Side-chain swaps in a minibinder against a barstar domain protein

The binder covers a surface formed by an exposed strand edge and neighboring helices on a barstar (barnase inhibitor) domain-containing protein from Micromonosporaceae. Every structure and binding effect here is computed, not measured.

Target: MFGHVVATRPSTLGEDLLDLTLDACIPEPLTANDRTLWDMWRAGGPAEPNMWAGLDRSGRYLWVRAAAVHRIHAPDKPAGTVYHLDGRYITDLDAFFCAIGEAINGPGGWFGGDLFWLHENAATGDGGATPGFRLVWHHCEVARTHLVSGYDRTSWTPAVTFGDLVRYLTDDGVQLELR

Starting 71-residue binder: HSLTKDQAELILEWFVPYNGKEFGGGTATFYVKKENVPVVEALLAIIDSDSDEDTEEDRKIVEKGTKILDQ

Predicted starting complex, target first:
């Protein structure tokens, strides 16, 4: 959460730099791993799908946020477009968001990073797909066996299950085919 | 919600710690090029706005902010 600039001072790091102080509630400082992920996006972003697959849960979460920052507004593809969700690596909720973003919008794509935006993009559009689109979920058994009932320690909530995701998508009008 | 507001927040959540010098006590201090201060202020204004509308003007500001972050 960000408020206002409360101070501005010349920086000791260079004459062309200022130090800005914001009233802000900032999450933890960036780690070296965060910088590595961001450096890849600075180099032009991912050229291929599934580059997030080798990341752990926290790395996949950061991937989704990087994808969101780089999301460029573009017209949704026409009604009736079929998208292919690669389910081979969907072993947690953040993997699902990484994968569906790429299914709809290509490598490094974004289609929501939480259930709110998933709903908004699927039900109201402007996320890359016209509402009512067809989604073919390949290798859905991976998610079925990994996204099970329990507690999600990353989000501090009841775990979102495979069945929950299917229900959310179909309730929003997605024509879902499970393979 | 609007995508430009979420993007403006995310840009600052990465940019501020990336160039960060000091955090705590409800504040964050970070360095920025003098020429980029107006873009930081414009991103803050998007976040503070009452409007849910994604305008072309706000998308251009977000694009500038993403470029600063990617430098």
């Amino acid at each position: 959460m960000f408020g206002h600039v409360v101070a501005t001072r010349p920086s000791t790091l260079g004459e062309d730099l200022l130090d800005l102080t914001l009233d802000a509630c900032i999450p933890e400082p960036l780690t070296a791993n965060d910088r590595t992920l961001w450096d890849m996006w600075r180099a032009g972003g991912p050229a291929e799908p599934n580059m997030w697959a080798g990341l752990d849960r926290s790395g996949r979460y950061l991937w989704v946020r990087a994808a969101a920052v780089h999301r460029i507004h573009a017209p949704d593809k026409p009604a009736g477009t079929v998208y292919h969700l690669d389910g081979r690596y969907i072993t947690d909720l953040d993997a699902f968001f990484c994968a569906i973003g790429e299914a709809i919008n290509g490598p490094g794509g974004w289609f929501g990073g939480d259930l709110f935006w998933l709903h908004e993009n699927a039900a109201t559009g402007d996320g890359g797909a016209t509402p009512g689109f067809r989604l073919v979920w390949h290798h859905c058994e991976v998610a079925r066996t990994h996204l099970v009932s329990g507690y999600d320690r990353t989000s501090w909530t009841p775990a979102v299950t495979f069945g929950d995701l299917v229900r959310y998508l179909t309730d929003d009008g997605v024509q879902l085919e499970l393979r | 919600h609007s995508l430009t507001k979420d993007q403006a927040e995310l840009i600052l959540e990465w940019f501020v710690p990336y160039n960060g010098k000091e955090f705590g006590g409800g504040t964050a201090t970070f360095y920025v090029k003098k020429e980029n201060v107006p873009v930081v202020e414009a991103l803050l204004a998007i976040i503070d706005s009452d409007s849910d509308e994604d305008t072309e003007e706000d998308r251009k500001i977000v694009e500038k902010g993403t470029k600063i972050l990617d430098q």

The binder's second strand pairs with the target's backbone from Leu18 to Leu22, while its first helix lies across target Phe2, Leu30, Trp38, Arg65 and Val69. Each variant is compared with the baseline, the best design so far. Swaps are always in the binder.

Predicted binding after P17K is about unchanged, so the starting design remains the baseline. In the first helix, Pro17 rests on target Leu30; lysine keeps that contact, adds Ile26 and hydrogen-bonds to the Glu28 backbone, without evident benefit.

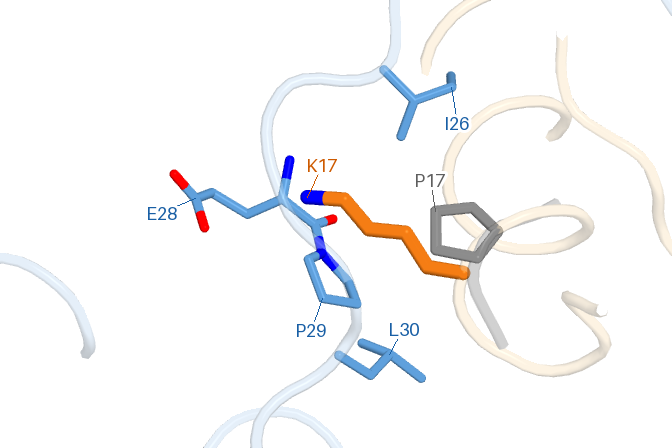
P17K beside target Ile26, Glu28 and Leu30, with the old side chain gray, the new one orange and the target blue. Each close-up shows one of several predicted models, with close polar atoms joined by dashes; the text counts only contacts that most of the models share.

Relative to the baseline, V32Q, K33P, L44F and D70A seem to strongly disfavor the modeled complex. Phe44 reaches target Phe2 through Val5, which leucine only grazed, but Ala70 gives up a hydrogen bond to target His70. Gln32 and Pro33 keep the old contacts, though proline generally suits strands poorly.

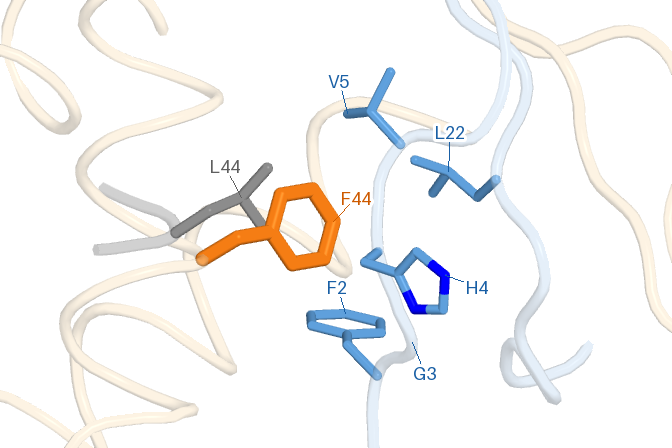
L44F with target Phe2, Gly3, His4, Val5 and Leu22.

The model suggests that G26N tightens binding, and it becomes the baseline. Glycine and asparagine make the same backbone hydrogen bond to target Ala24, so contacts do not explain the gain. Asparagine may steady this loop ahead of the pairing strand.

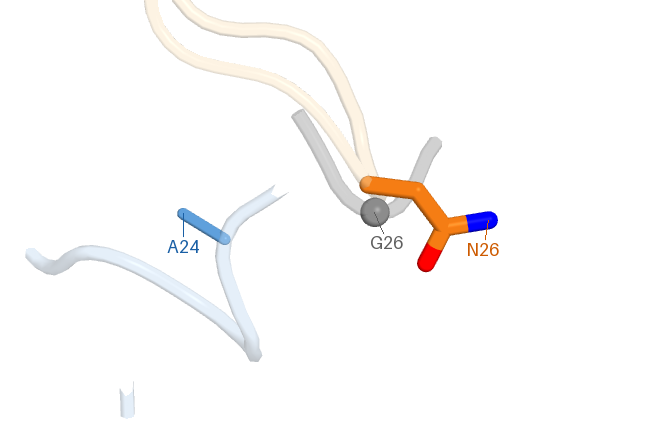
G26N next to target Ala24.

Predicted binding after L3R, E13I, F30H and D48E is much reduced. Ile13 forfeits the salt bridge to target Arg65, and His30 loses side-chain packing on target Leu20. Arg3 gains hydrogen bonds but brings positive charge near target Arg71. These costs may outweigh Glu48's new backbone bond to target His4.

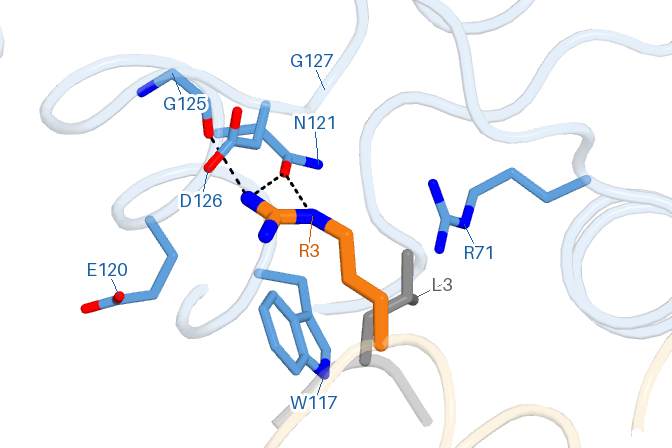
L3R among target Arg71, Trp117, Asn121, Gly125 and Asp126.

Together, W14F, N26G, K33S and R59K appear to weigh heavily against the computed complex. The smaller Phe14 keeps target Leu30 and Trp38 but loses Asp34 and Leu62. Ser33 and Lys59 largely let go of target Leu17 and His73, respectively, and N26G undoes the earlier gain.

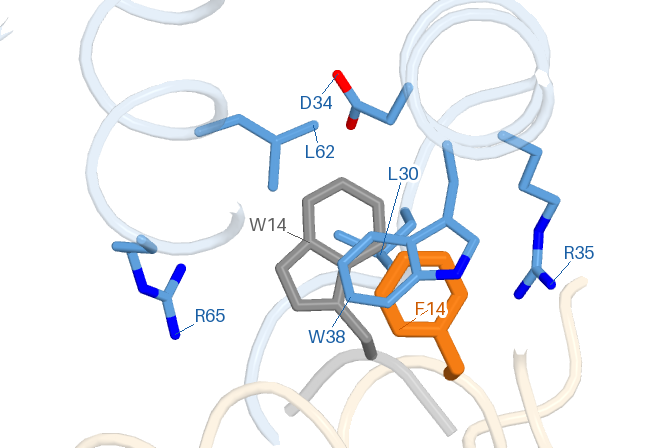
W14F with target Leu30, Asp34, Arg35, Trp38 and Leu62.

In the model, L10F loosens binding. Leu10, in the first helix, touches target Arg65 and Val69; the ring adds Trp38, Leu62 and Ala66. Binder Gln7 loses its hydrogen bond to the target's Arg71 backbone, but that also happens with the neutral P17K, so the cause is unclear.

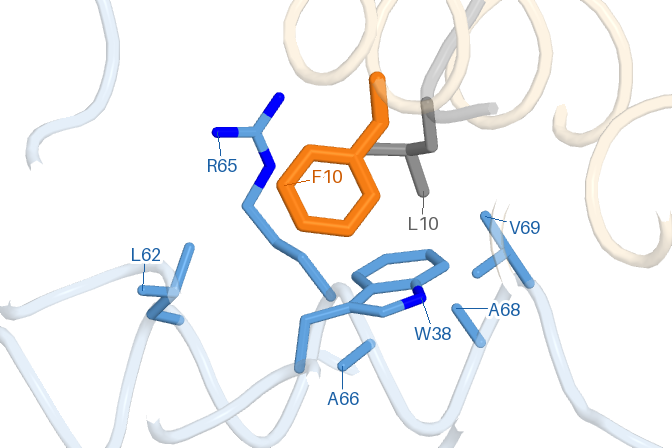
L10F with target Trp38, Leu62, Arg65, Ala66 and Val69.

Predicted binding after F23Y is reduced. Phe23, on the first strand, has no stable target contact, whereas tyrosine reaches Pro29. Binder Glu9 leaves target Phe2 and Gln7 again loses its Arg71 bond, though neither clearly accounts for the result.

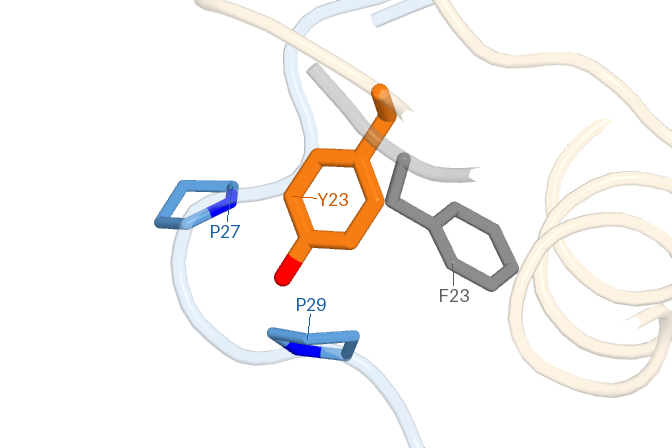
F23Y near target Pro27 and Pro29.

Against the baseline, H1R, L10F, F23Y and D70Y seem to favor the modeled complex, and all are carried forward. His1 only brushed target Trp117; Arg1 packs on it and Phe116 and forms a salt bridge with Asp114. Phe10 and Tyr23 repeat their earlier contacts, while Tyr70 gives up the aspartate's hold on target Arg42 and His70. Since L10F and F23Y each hurt alone, the new salt bridge is an attractive explanation, but no variant isolates it.

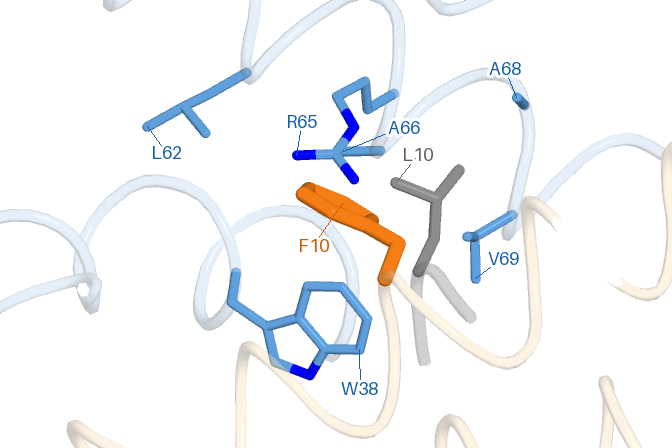
L10F, within the combined variant, against target Trp38, Leu62, Arg65, Ala66 and Val69.

The model suggests that D6L, Q7R, L12N and W14M greatly loosen binding. The binder shifts position: Leu6 and Arg7 lose the hydrogen bonds to target Trp117 and Ala68, Asn12 leaves Phe2, and Met14 abandons the Leu30 and Trp38 patch. The first helix has probably lost too many anchors.

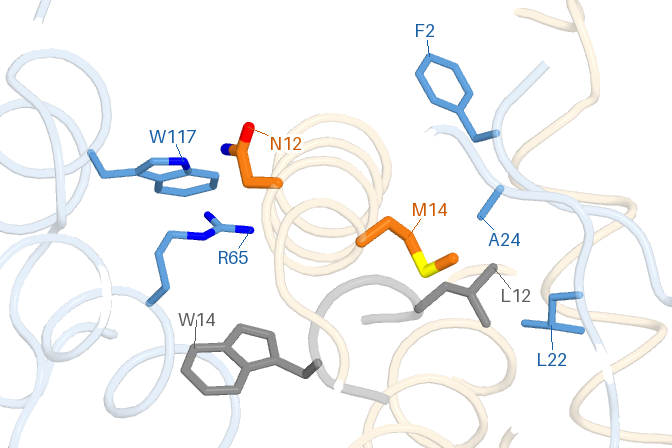
W14M and L12N near target Phe2, Leu22, Ala24 and Arg65, with the old binder overlaid on the new pose.

Predicted binding after P17K on this baseline is reduced. Here Pro17 packs on target Leu30 and Thr31, and its backbone hydrogen-bonds to Arg35. Lysine keeps Leu30 and adds Pro27 but loses the rest, while binder Tyr18 loses its bond to target Asp39. The swap may cost more now because proline is doing more.

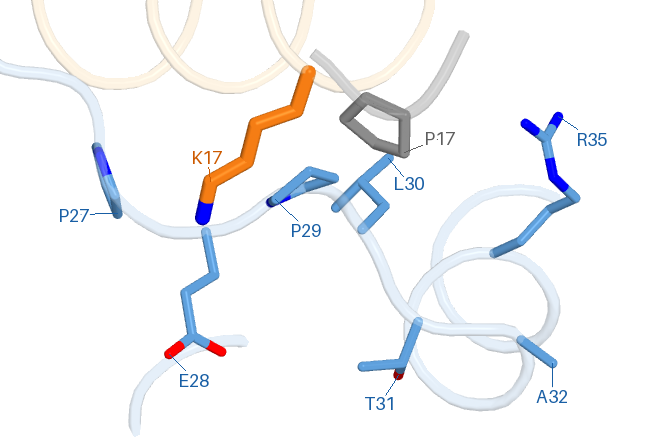
P17K with target Pro27, Leu30, Thr31 and Arg35.

Combined, L12Q, W14G, G24L and F30V seem to strongly disfavor the predicted complex. The binder cannot be placed reliably, so its new contacts are unknown. Plausible causes include removing nonpolar bulk from target Phe2, Leu22 and Trp38, and putting a flexible glycine in a helix.

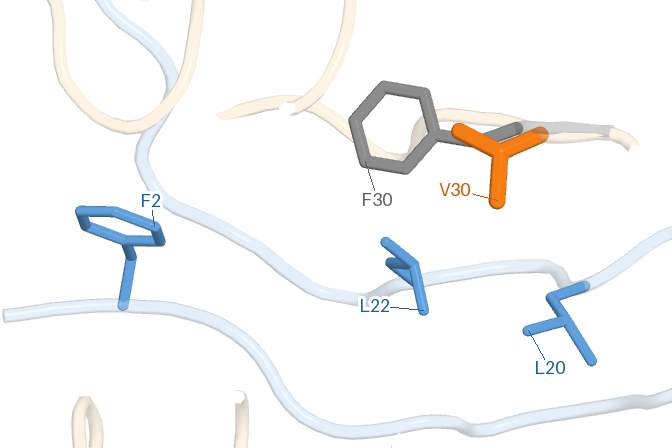
F30V with target Phe2, Leu20 and Leu22.

The modeling indicates that E9W, F10Y, A28F and F30V sharply loosen binding. Trp9 and Phe28 add packing around target Ala24, but Trp9 drops the hydrogen bond to Met1, Tyr10 leaves Trp38 and Leu62, and Val30 leaves Phe2. Strand pairing survives, so it appears insufficient by itself.

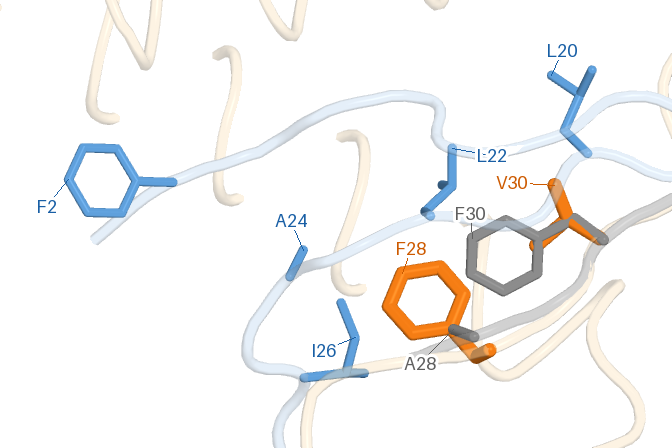
A28F and F30V beside target Phe2, Leu20, Leu22, Ala24 and Ile26.

Predicted binding after F10V, I11V, Y18E and F30L is reduced. Val11 still touches target Val69, but Val10 falls short of Trp38 and Leu62, and Leu30 loses target Phe2. Glu18 gives up tyrosine's packing and hydrogen bonds around target Arg35 and Asp39, an acidic neighbor unlikely to welcome glutamate.

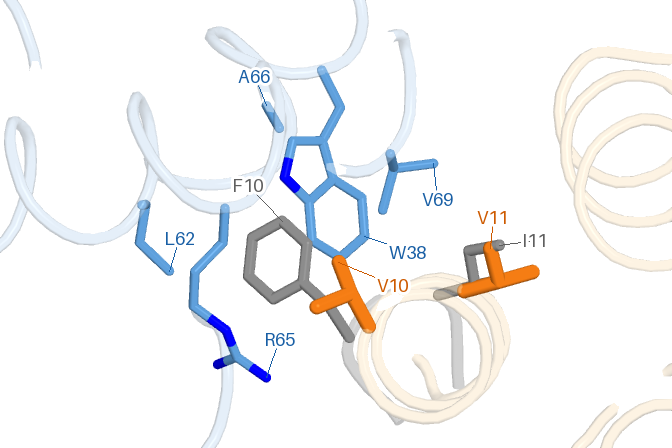
F10V and I11V facing target Trp38, Leu62, Arg65, Ala66 and Val69.

Relative to the baseline, E9S seems to disfavor the modeled complex. Glu9 hydrogen-bonds to the backbone of target Met1, whereas serine only skims Phe2 and is probably too short to make that bond.

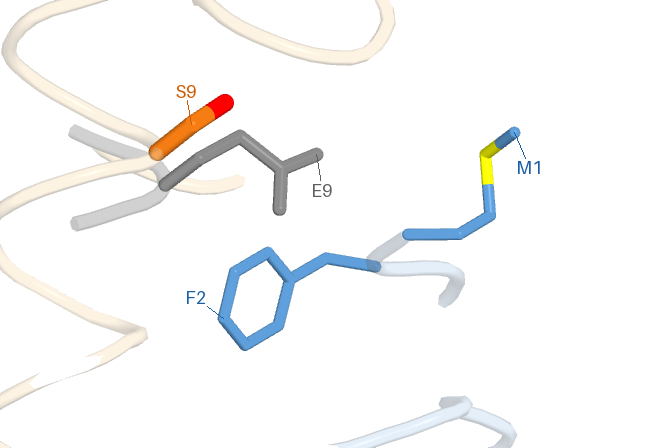
E9S beside target Met1 and Phe2.

The model suggests that T66V loosens binding. Thr66, in the third helix, packs on target Trp38 and His70; valine touches Val69 instead. The side chains are similar in size, so threonine's polarity may suit this site better.

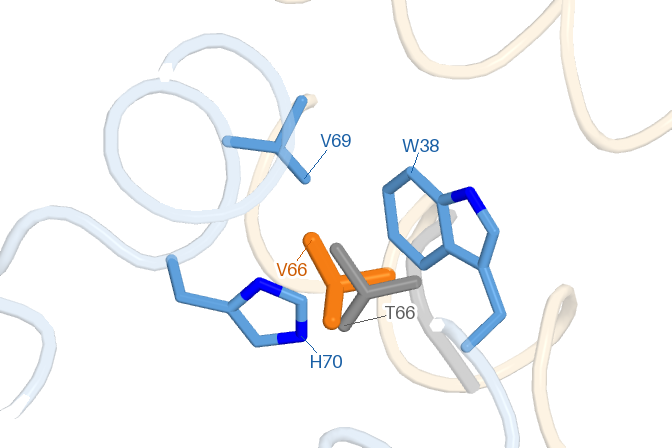
T66V with target Trp38, Val69 and His70.

Predicted binding after R1Y, Y23F, F30L and D48E is much reduced. Tyr1 keeps target Phe116 but loses Trp117 and the Asp114 salt bridge. Phe23 releases target Pro29, binder Leu30 again misses Phe2, and Glu48 makes only glancing contact. The loss cannot be pinned on one swap.

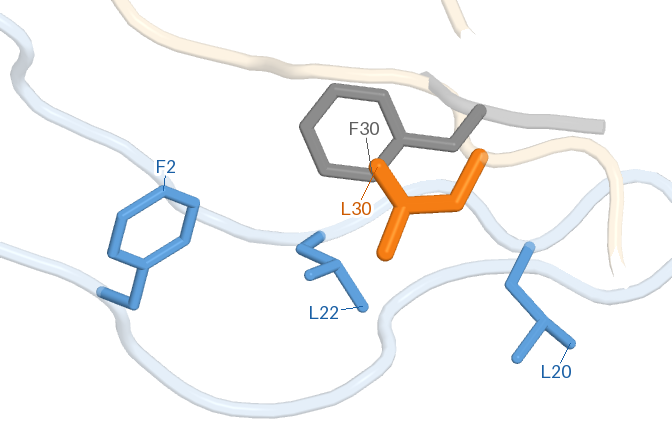
F30L with target Phe2, Leu20 and Leu22.

As a set, S2A, Q7H, E13R and T29V seem to strongly disfavor the computed complex. His7 and Val29 lose hydrogen bonds to target Ala68 and Thr21. Arg13 replaces the salt-bridge partner of target Arg65 with a like charge, which is probably costly. Ala2 makes no lasting contact, and neighboring Arg1 disengages.

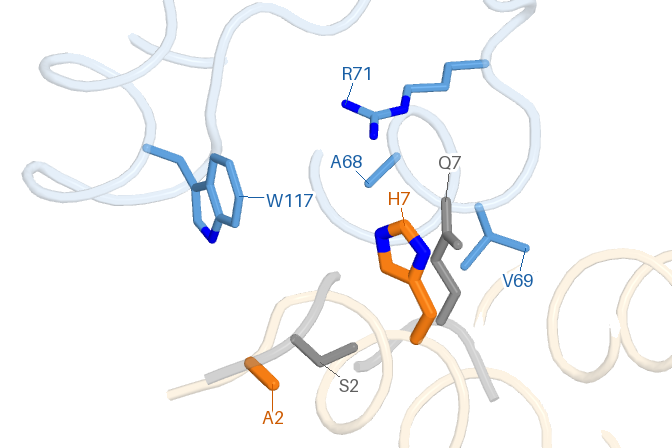
Q7H and S2A near target Ala68, Val69, Arg71 and Trp117.

The best design carries H1R, L10F, F23Y, G26N and D70Y. It is predicted to bind far better than the start, with a confidently modeled interface.

Final binder: RSLTKDQAEFILEWFVPYNGKEYGGNTATFYVKKENVPVVEALLAIIDSDSDEDTEEDRKIVEKGTKILYQ

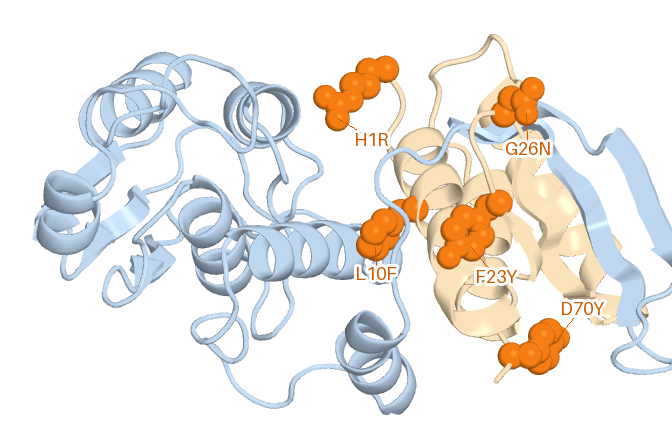
The final complex, with the target pale blue, the binder pale orange and the changed side chains as orange spheres.

The predictions favor a binder that pairs with the target's strand edge from Leu18 to Ala24, with asparagine over glycine at binder position 26. They favor keeping aromatic side chains at Trp14 and Tyr18 around target Trp38, and at Phe30 against target Phe2 and Leu22, although those positions were changed only in groups. Phe10 and Tyr23 belong to the best combination but are not gains alone.

The favored polar pairs are binder Arg1 with target Asp114, Glu13 with Arg65, and Glu9 with the Met1 backbone. Single swaps support keeping Glu9, Thr66 and, in the final context, Pro17. The predictions argue against shrinking the aromatic anchors, placing positive charge beside the target's arginines, or assuming that more contacts mean tighter binding.